Nanobody replacements against the ribonuclease VapC

The target was the bacterial ribonuclease VapC: MNKRILVDTSIWVEYFNRPESEYAQRLAEFLEMEAVCVTGIILAELLQGAKTDAEFELLRKNLKVLPLLKESEKTWEKVGKLSFELQRKGTVIPLTDCLIAVLAQENNCQVFTLHNHFTHVPQLEII

The starting nanobody, numbered sequentially along its chain, was: QVQLQESGGGVVGPGGSLRLACAFSGRNQRLHTIAWFRQTPGEERDFVAAIVLINNGTSYGDFVEGRFTITRDNAKNTVNLQMNFLKPEDTADYYCAASRLIAGINNFQYWGQGTQVTVSS

Folding the sequences together gives this model.
Amino acid sequence: MNKRILVDTSIWVEYFNRPESEYAQRLAEFLEMEAVCVTGIILAELLQGAKTDAEFELLRKNLKVLPLLKESEKTWEKVGKLSFELQRKGTVIPLTDCLIAVLAQENNCQVFTLHNHFTHVPQLEII
Amino acid sequence: QVQLQESGGGVVGPGGSLRLACAFSGRNQRLHTIAWFRQTPGEERDFVAAIVLINNGTSYGDFVEGRFTITRDNAKNTVNLQMNFLKPEDTADYYCAASRLIAGINNFQYWGQGTQVTVSS
């Protein structure tokens, strides 16, 4: 089975702003394979970065075509647990990144990101 | 391999209407988003409108102010821009653009040759 790829905001920003970059070209390949998924927090981060109403609406309509990974009450408990355990090991990761990591774990997704933080999360496949 | 051909440009008086069409070919390639841009000499291209083909979601540039409508004609394999209440400021070369993938305003891959719209006073 081909695993889905959860692409975080850092990669999406490259894709939209620097379409010639290596990261943008890799995302384009994953989009052609129909392997990419999104989370609510990633959608929100992308939308808040829009500079015009036209850009906002275009992003919103385009991103709706991607599978959305949804959190449950258990997702939030796992997010709290992950953040708590990492802090006790001396690692502080933004709670939003913990949410992304947990959703990737719950859905057996690989994570495509520019952020080194995700390497601290156990049993997370980073590409 | 994707070919885009604009048509429907011309000269019209203020307050008039024009309907632009973008015919696309290259049946071996699926398209995700089709857009219209415009450009006057010496200026950057302005985003006019886009349609996401799978869900027909639309977006419009702020200057459109409800005067233009982008629609898809599946039977003719075209995307149309209905332009109403035209102003002299709408005078420009109008370009059709397409992407095979999710596109922001800056990452369309395929472009037509353009069609001139002139709104004469």

All structures and effects on binding described here were computed, not measured.

The mutant V52Q+A103Y was a far poorer predicted binder than the starting design. In the original nanobody, Val52 of CDR2 rested against the target's Lys61 and Asn62, and the backbone of Ala103 in CDR3 hydrogen-bonded to that same asparagine. The mutant could not be placed reliably, so crowding by the large tyrosine was only a possible explanation. The starting design remained the current lead.

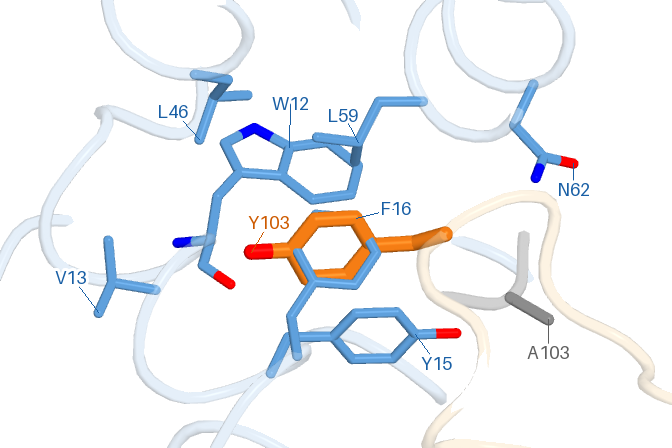
A103Y is overlaid on the earlier pose near target Trp12, Phe16 and Asn62, with the old side chain gray, the new one orange and target residues blue. These views use one predicted model apiece and draw its polar contacts as dashes; some don't hold up in repeat predictions, and the text doesn't count them.

V52I+G57D+I102V was superior by the score and became the current lead. In CDR2, Gly57 had only grazed the target's Lys61, whereas Asp57 lay against it and formed a salt bridge with target Lys64. Binder Ile52 kept the partners of the valine. In CDR3, Val102 retained a backbone hydrogen bond to target Tyr15 and contacts with Phe16, Asn62 and Leu66, but gave up Trp12 and Val65. Placing an acid beside two lysines plausibly helped, although no replacement was tested alone.

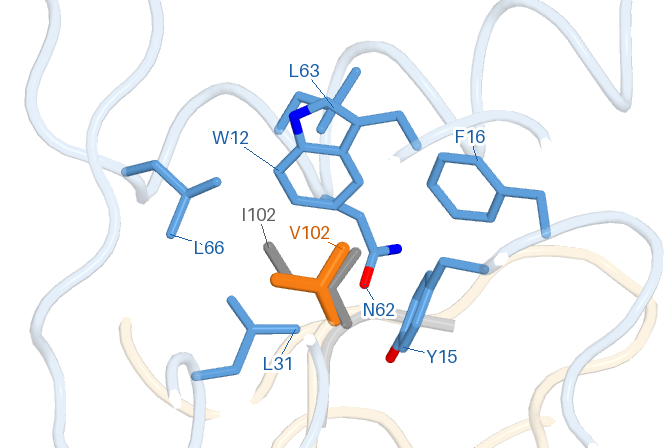
I102V is shown among target Trp12, Tyr15, Phe16, Asn62 and Leu66.

L101M+I105H, both in CDR3, left the score about level and was not kept. Methionine lay against target Ala28, Leu31 and Glu32 just as leucine had, in keeping with their similar size and nonpolar character. Binder His105 preserved the contact with target Leu58 and added Glu55, while framework Phe47 lost touch with target Ala54.

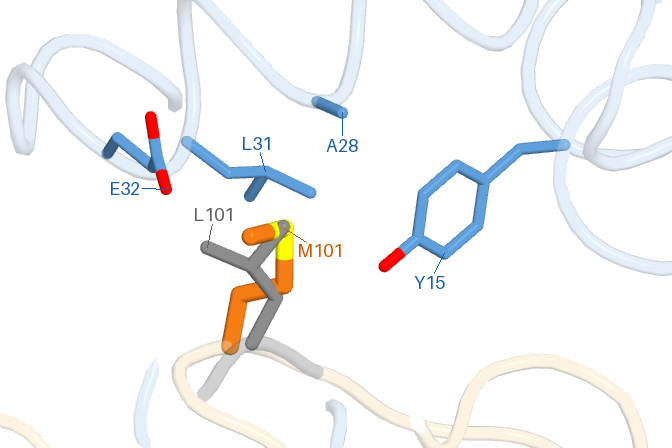
L101M is shown beside target Ala28, Leu31 and Glu32.

With T33R+D57Y, the nanobody became a much poorer predicted binder. Its Thr33, in CDR1, had hydrogen-bonded to target Asn62, and its Asp57 had paired with target Lys64. No dependable pose emerged, but tyrosine could not have supplied the negative charge, and arginine may have been too long for the threonine's site.

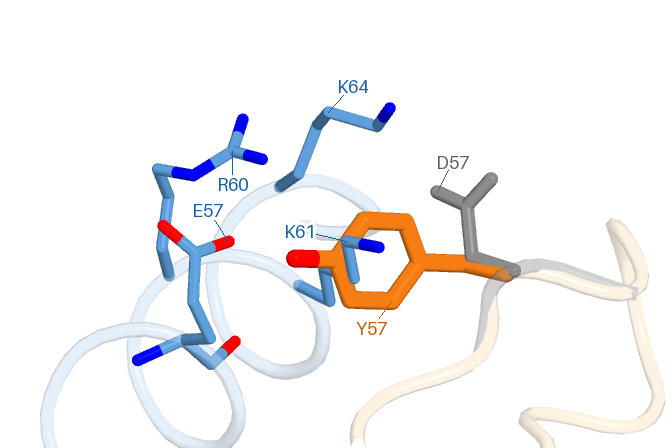
D57Y is overlaid on the earlier pose near target Glu57, Lys61 and Lys64.

D57Y+N106V was also far inferior by the score. It again removed the binder's acid beside target Lys64, this time along with Asn106 of CDR3, which had only brushed target Phe16 and Pro19. The new contacts were too uncertain to read. Suspicion fell on the tyrosine common to both mutants, though each carried a second replacement.

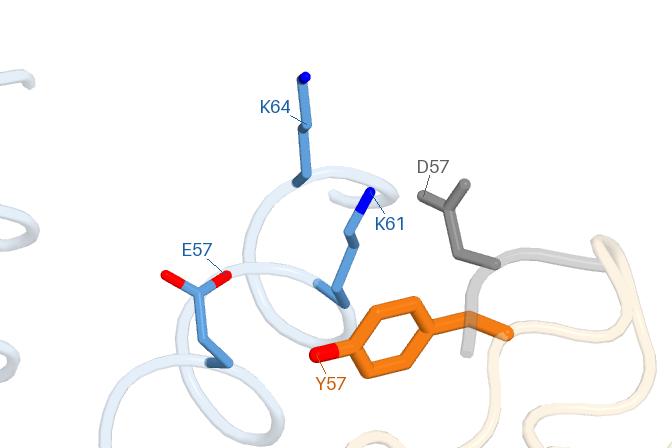
D57Y is shown with target Glu57, Lys61 and Lys64.

The CDR3 mutant G104Y+N106Y was a poorer predicted binder than the current lead. Binder Gly104 had scarcely reached the target, while Tyr104 met target Phe16, Glu55 and Leu59 and hydrogen-bonded to the glutamate. Binder Tyr106 remained peripheral. The added contacts did not explain the decline.

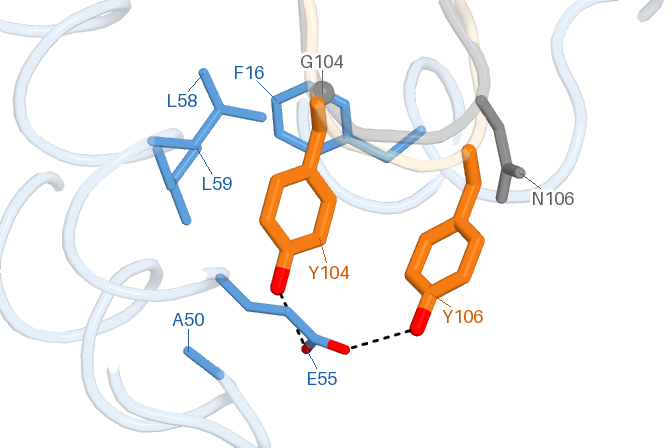
G104Y and N106Y are shown near target Phe16, Glu55, Leu58 and Leu59.

I52F+R100V proved far inferior by the score. The binder's Arg100, in CDR3, had formed a salt bridge with target Glu32, and valine found no lasting partner. Binder Phe52 added target Leu58 to its contacts, but the hydrogen bond from binder Thr33 to target Asn62 disappeared. The missing charge, a ring that disturbed its neighbours, or both could have been responsible.

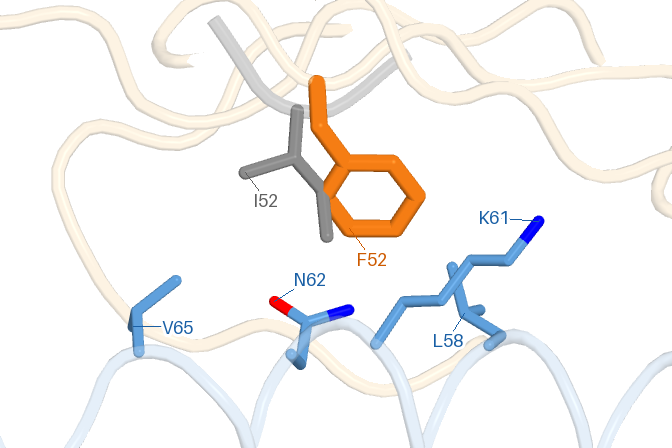
I52F is shown against target Leu58, Lys61, Asn62 and Val65.

S59A+A103V+N107V gave a much poorer predicted binder. In CDR3, Asn107 had hydrogen-bonded to the backbone of target Tyr15, and valine, lacking a polar side chain, merely leaned on target Tyr15 and Phe16. Binder Val103 kept its backbone bond to target Asn62, but neighbouring Val102 lost target Phe16. In CDR2, Ala59 touched target Leu58 as well as Glu57. The lost hydrogen bond and the branching at position 103 were both plausible costs.

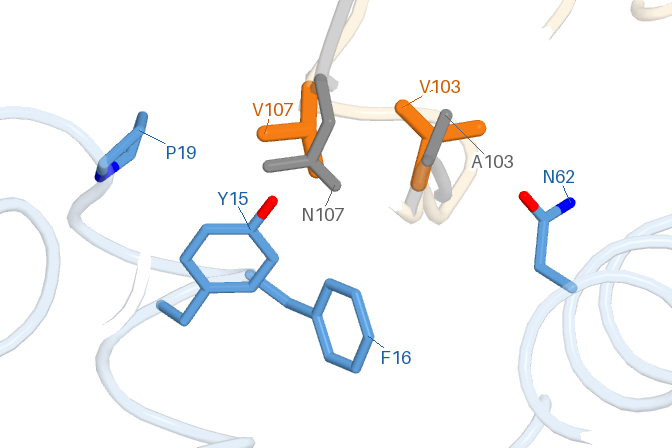
N107V and A103V are shown with target Tyr15, Phe16, Pro19 and Asn62.

By the score, L101S+V102S was far inferior to the current lead. The binder's Leu101 and Val102 had covered a largely nonpolar target surface that included Phe16, Ala28, Leu31 and Leu66. No trustworthy pose was obtained, and two small polar serines probably offered too little to bury against that patch.

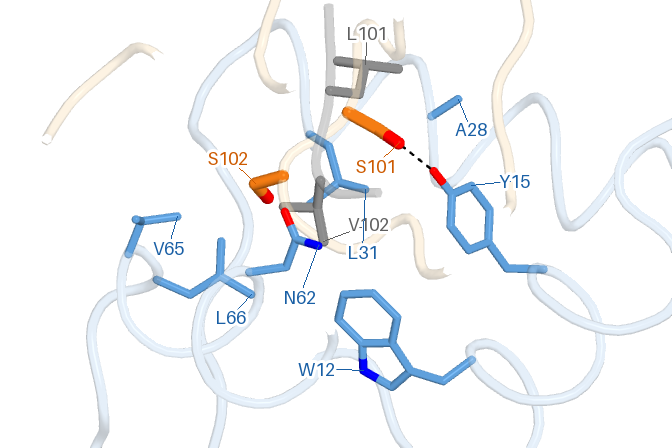
L101S and V102S are shown near target Trp12, Tyr15, Ala28, Leu31 and Leu66.

R100E+A103H was a far poorer predicted binder as well. It put a negative charge where the binder's arginine had paired with target Glu32, and a ring where its small alanine had approached target Asn62. Repulsion and crowding were reasonable guesses, but the modelled complex was too uncertain to confirm either.

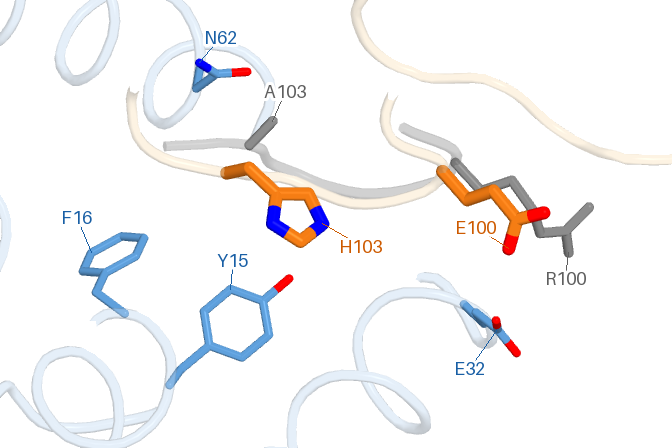
A103H and R100E are shown with target Tyr15, Phe16, Glu32 and Asn62.

The mutant D57Q+S59Q+G104V came out far inferior by the score. Glutamine removed the charge that binder Asp57 had offered target Lys64, and larger side chains replaced binder Ser59, beside target Glu57, and the flexible Gly104. Without a credible pose, the contacts could not show which mattered.

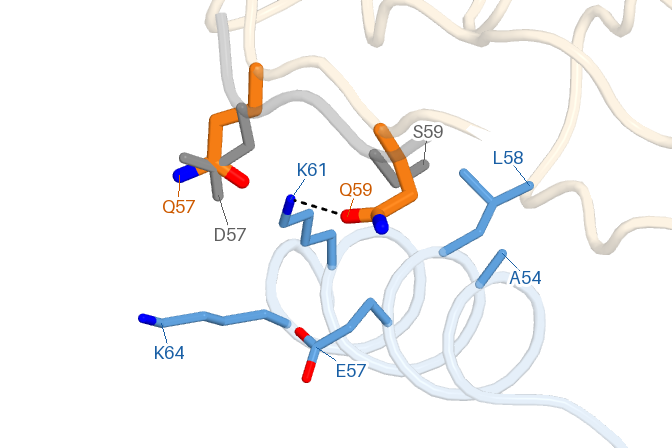
S59Q and D57Q are shown along target Glu57, Leu58, Lys61 and Lys64.

R30Y+I105W likewise made a much poorer predicted binder. Arg30 of CDR1 had formed a salt bridge with target Glu34, and Ile105 of CDR3 had rested on target Leu58. The mutant's position on the target was unresolved. Histidine had been tolerated at binder position 105, but tryptophan may have been too large, or the lost charge may have counted.

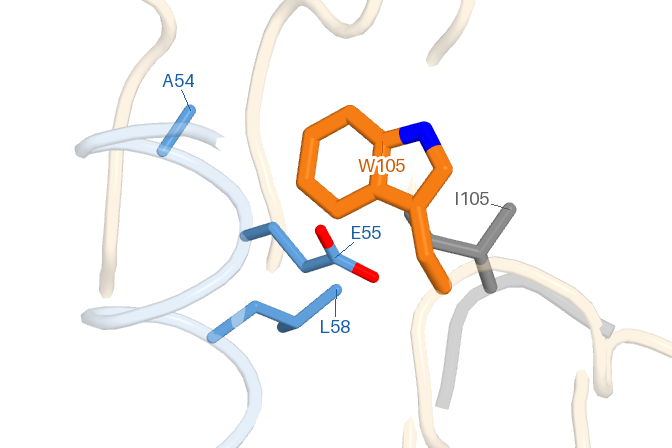
I105W is shown beside target Ala54, Glu55 and Leu58.

T33N+L101H was a better predicted binder and took over as the current lead. Binder Asn33 preserved the hydrogen bond that threonine had made to target Asn62. Binder His101 covered target Ala28, Leu31 and Glu32 as leucine had, and added a hydrogen bond to the glutamate. A ring able both to pack and to donate a hydrogen bond may have suited this boundary between nonpolar and acidic surface. Elsewhere, binder His32 gained contact with target Val65, and binder Asn107 with target Pro19.

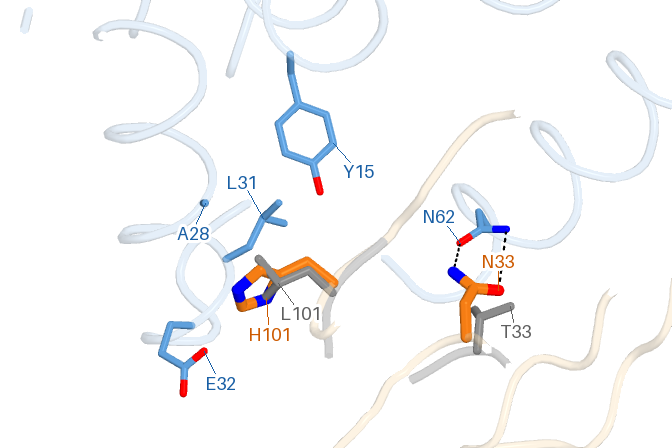
L101H and T33N are shown with target Ala28, Leu31, Glu32 and Asn62.

Against this new lead, I52T+R100D+N106R was far inferior by the score. Binder Asp100 set a like charge next to target Glu32 in place of the salt bridge, and binder His101 lost its hold on that glutamate too. Binder Thr52 hardly reached target Asn62, where isoleucine had lain against both it and Lys61, and binder Arg106 stayed at the margin. Repulsion and thinner packing probably both contributed.

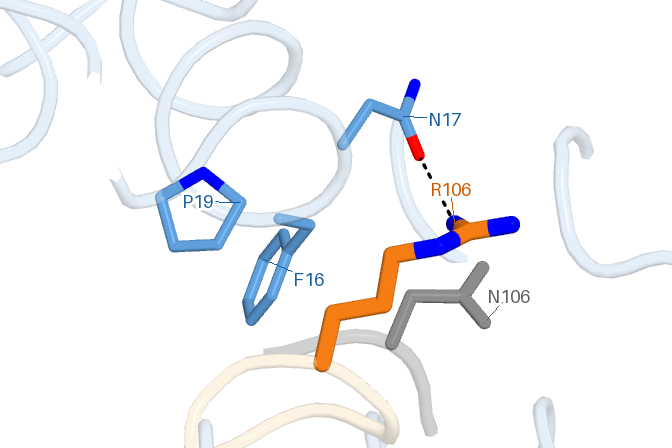
N106R is shown near target Phe16, Asn17 and Pro19.

H32L+H101V was superior by the score and was carried forward as the current lead. Binder Val101 kept target Leu31 and Glu32 but gave up Ala28 and the histidine's hydrogen bond. In CDR1, Leu32 only skimmed target Val65, on which histidine had rested. The gains lay elsewhere: binder Ile54 met target Val65, binder Arg100 settled against target Glu32, and binder Asn106 hydrogen-bonded to the backbone of target Phe16. The replaced residues' own contacts did not explain the result, so the surrounding loops may simply have fitted better.

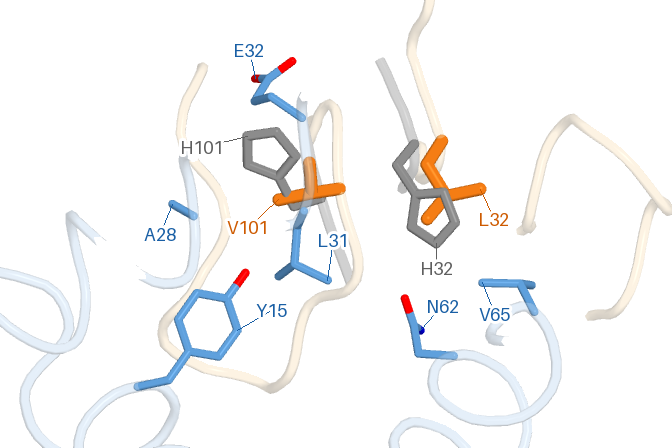
H101V and H32L are shown with target Leu31, Glu32, Asn62 and Val65.

V101L+A103P was about equal by the score, and the current lead stood. Binder Leu101 now faced target Asn62 and Val65 rather than Leu31 and Glu32. Binder Pro103, which had no backbone amide hydrogen to donate, touched target Asn62 without the alanine's hydrogen bond. New contacts, including a salt bridge from binder Arg30 to target Glu34, may have offset the losses.

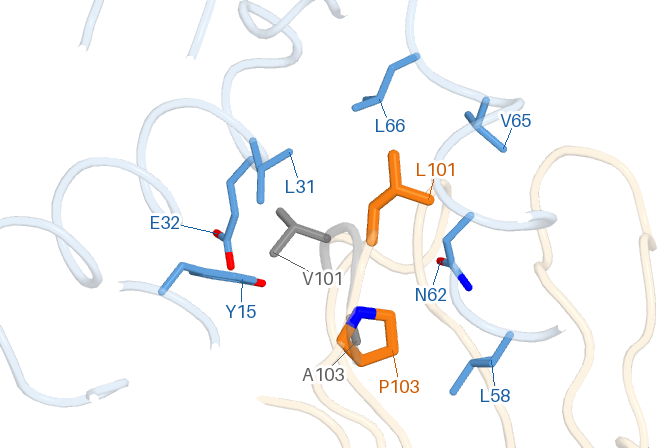
V101L and A103P are shown among target Leu31, Glu32, Asn62 and Val65.

T58S+A103I was a far poorer predicted binder. In CDR2, Ser58 kept the threonine's backbone hydrogen bond to target Lys61. Binder Ile103 pressed against target Phe16 and Leu59 but lost the bond to Asn62, and the whole nanobody shifted, giving up framework contacts with target Ala54 and Leu58. The bulky isoleucine seemed the likelier cause, although it was not isolated.

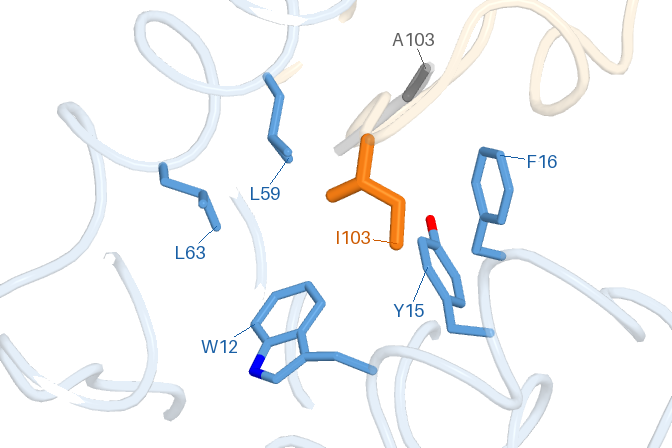
A103I is shown near target Trp12, Phe16 and Leu59, with the old binder overlaid on the new pose.

The best design overall carried H32L+T33N+V52I+G57D+L101V+I102V and was a far better predicted binder than the start, with a confidently modelled interface. Its sequence was: QVQLQESGGGVVGPGGSLRLACAFSGRNQRLLNIAWFRQTPGEERDFVAAIILINNDTSYGDFVEGRFTITRDNAKNTVNLQMNFLKPEDTADYYCAASRVVAGINNFQYWGQGTQVTVSS

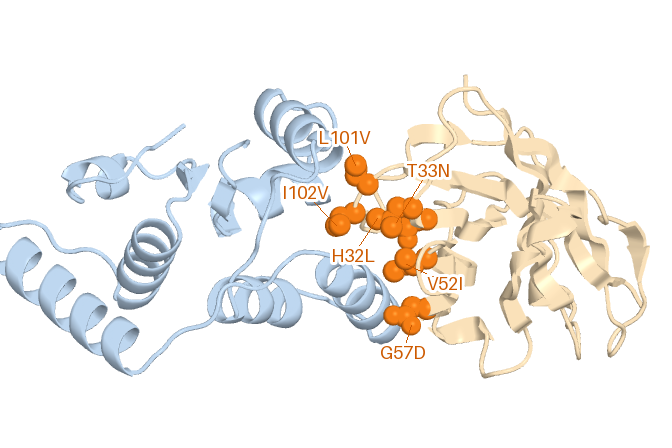
The whole final complex is shown with the target pale blue, the binder pale orange and the side chains that differ from the start as orange spheres.

Because replacements always came in groups, the preferences at single positions remained inferences. In CDR3, the predictions favored a positive Arg100 opposite target Glu32, a compact nonpolar Val102 among target Trp12, Leu31 and Leu66, and asparagines at 106 and 107 that hydrogen-bonded to the target backbone at Phe16 and Tyr15. Binder position 101 accepted several side chains able to pack near target Leu31, with valine in the best design. Position 103 suited a small alanine bonded through its backbone to target Asn62, although proline was tolerated.

Outside CDR3, the predictions favored a short hydrogen-bonding side chain at binder position 33 for target Asn62, an aliphatic one at 52 against target Lys61 and Asn62, and an acid at 57 beside target Lys64. They disfavored mutants that removed the binder's charge at 57, removed or reversed it at 100, put serines at both 101 and 102, or placed aromatic or branched side chains at 103 or 104, even when these added contacts.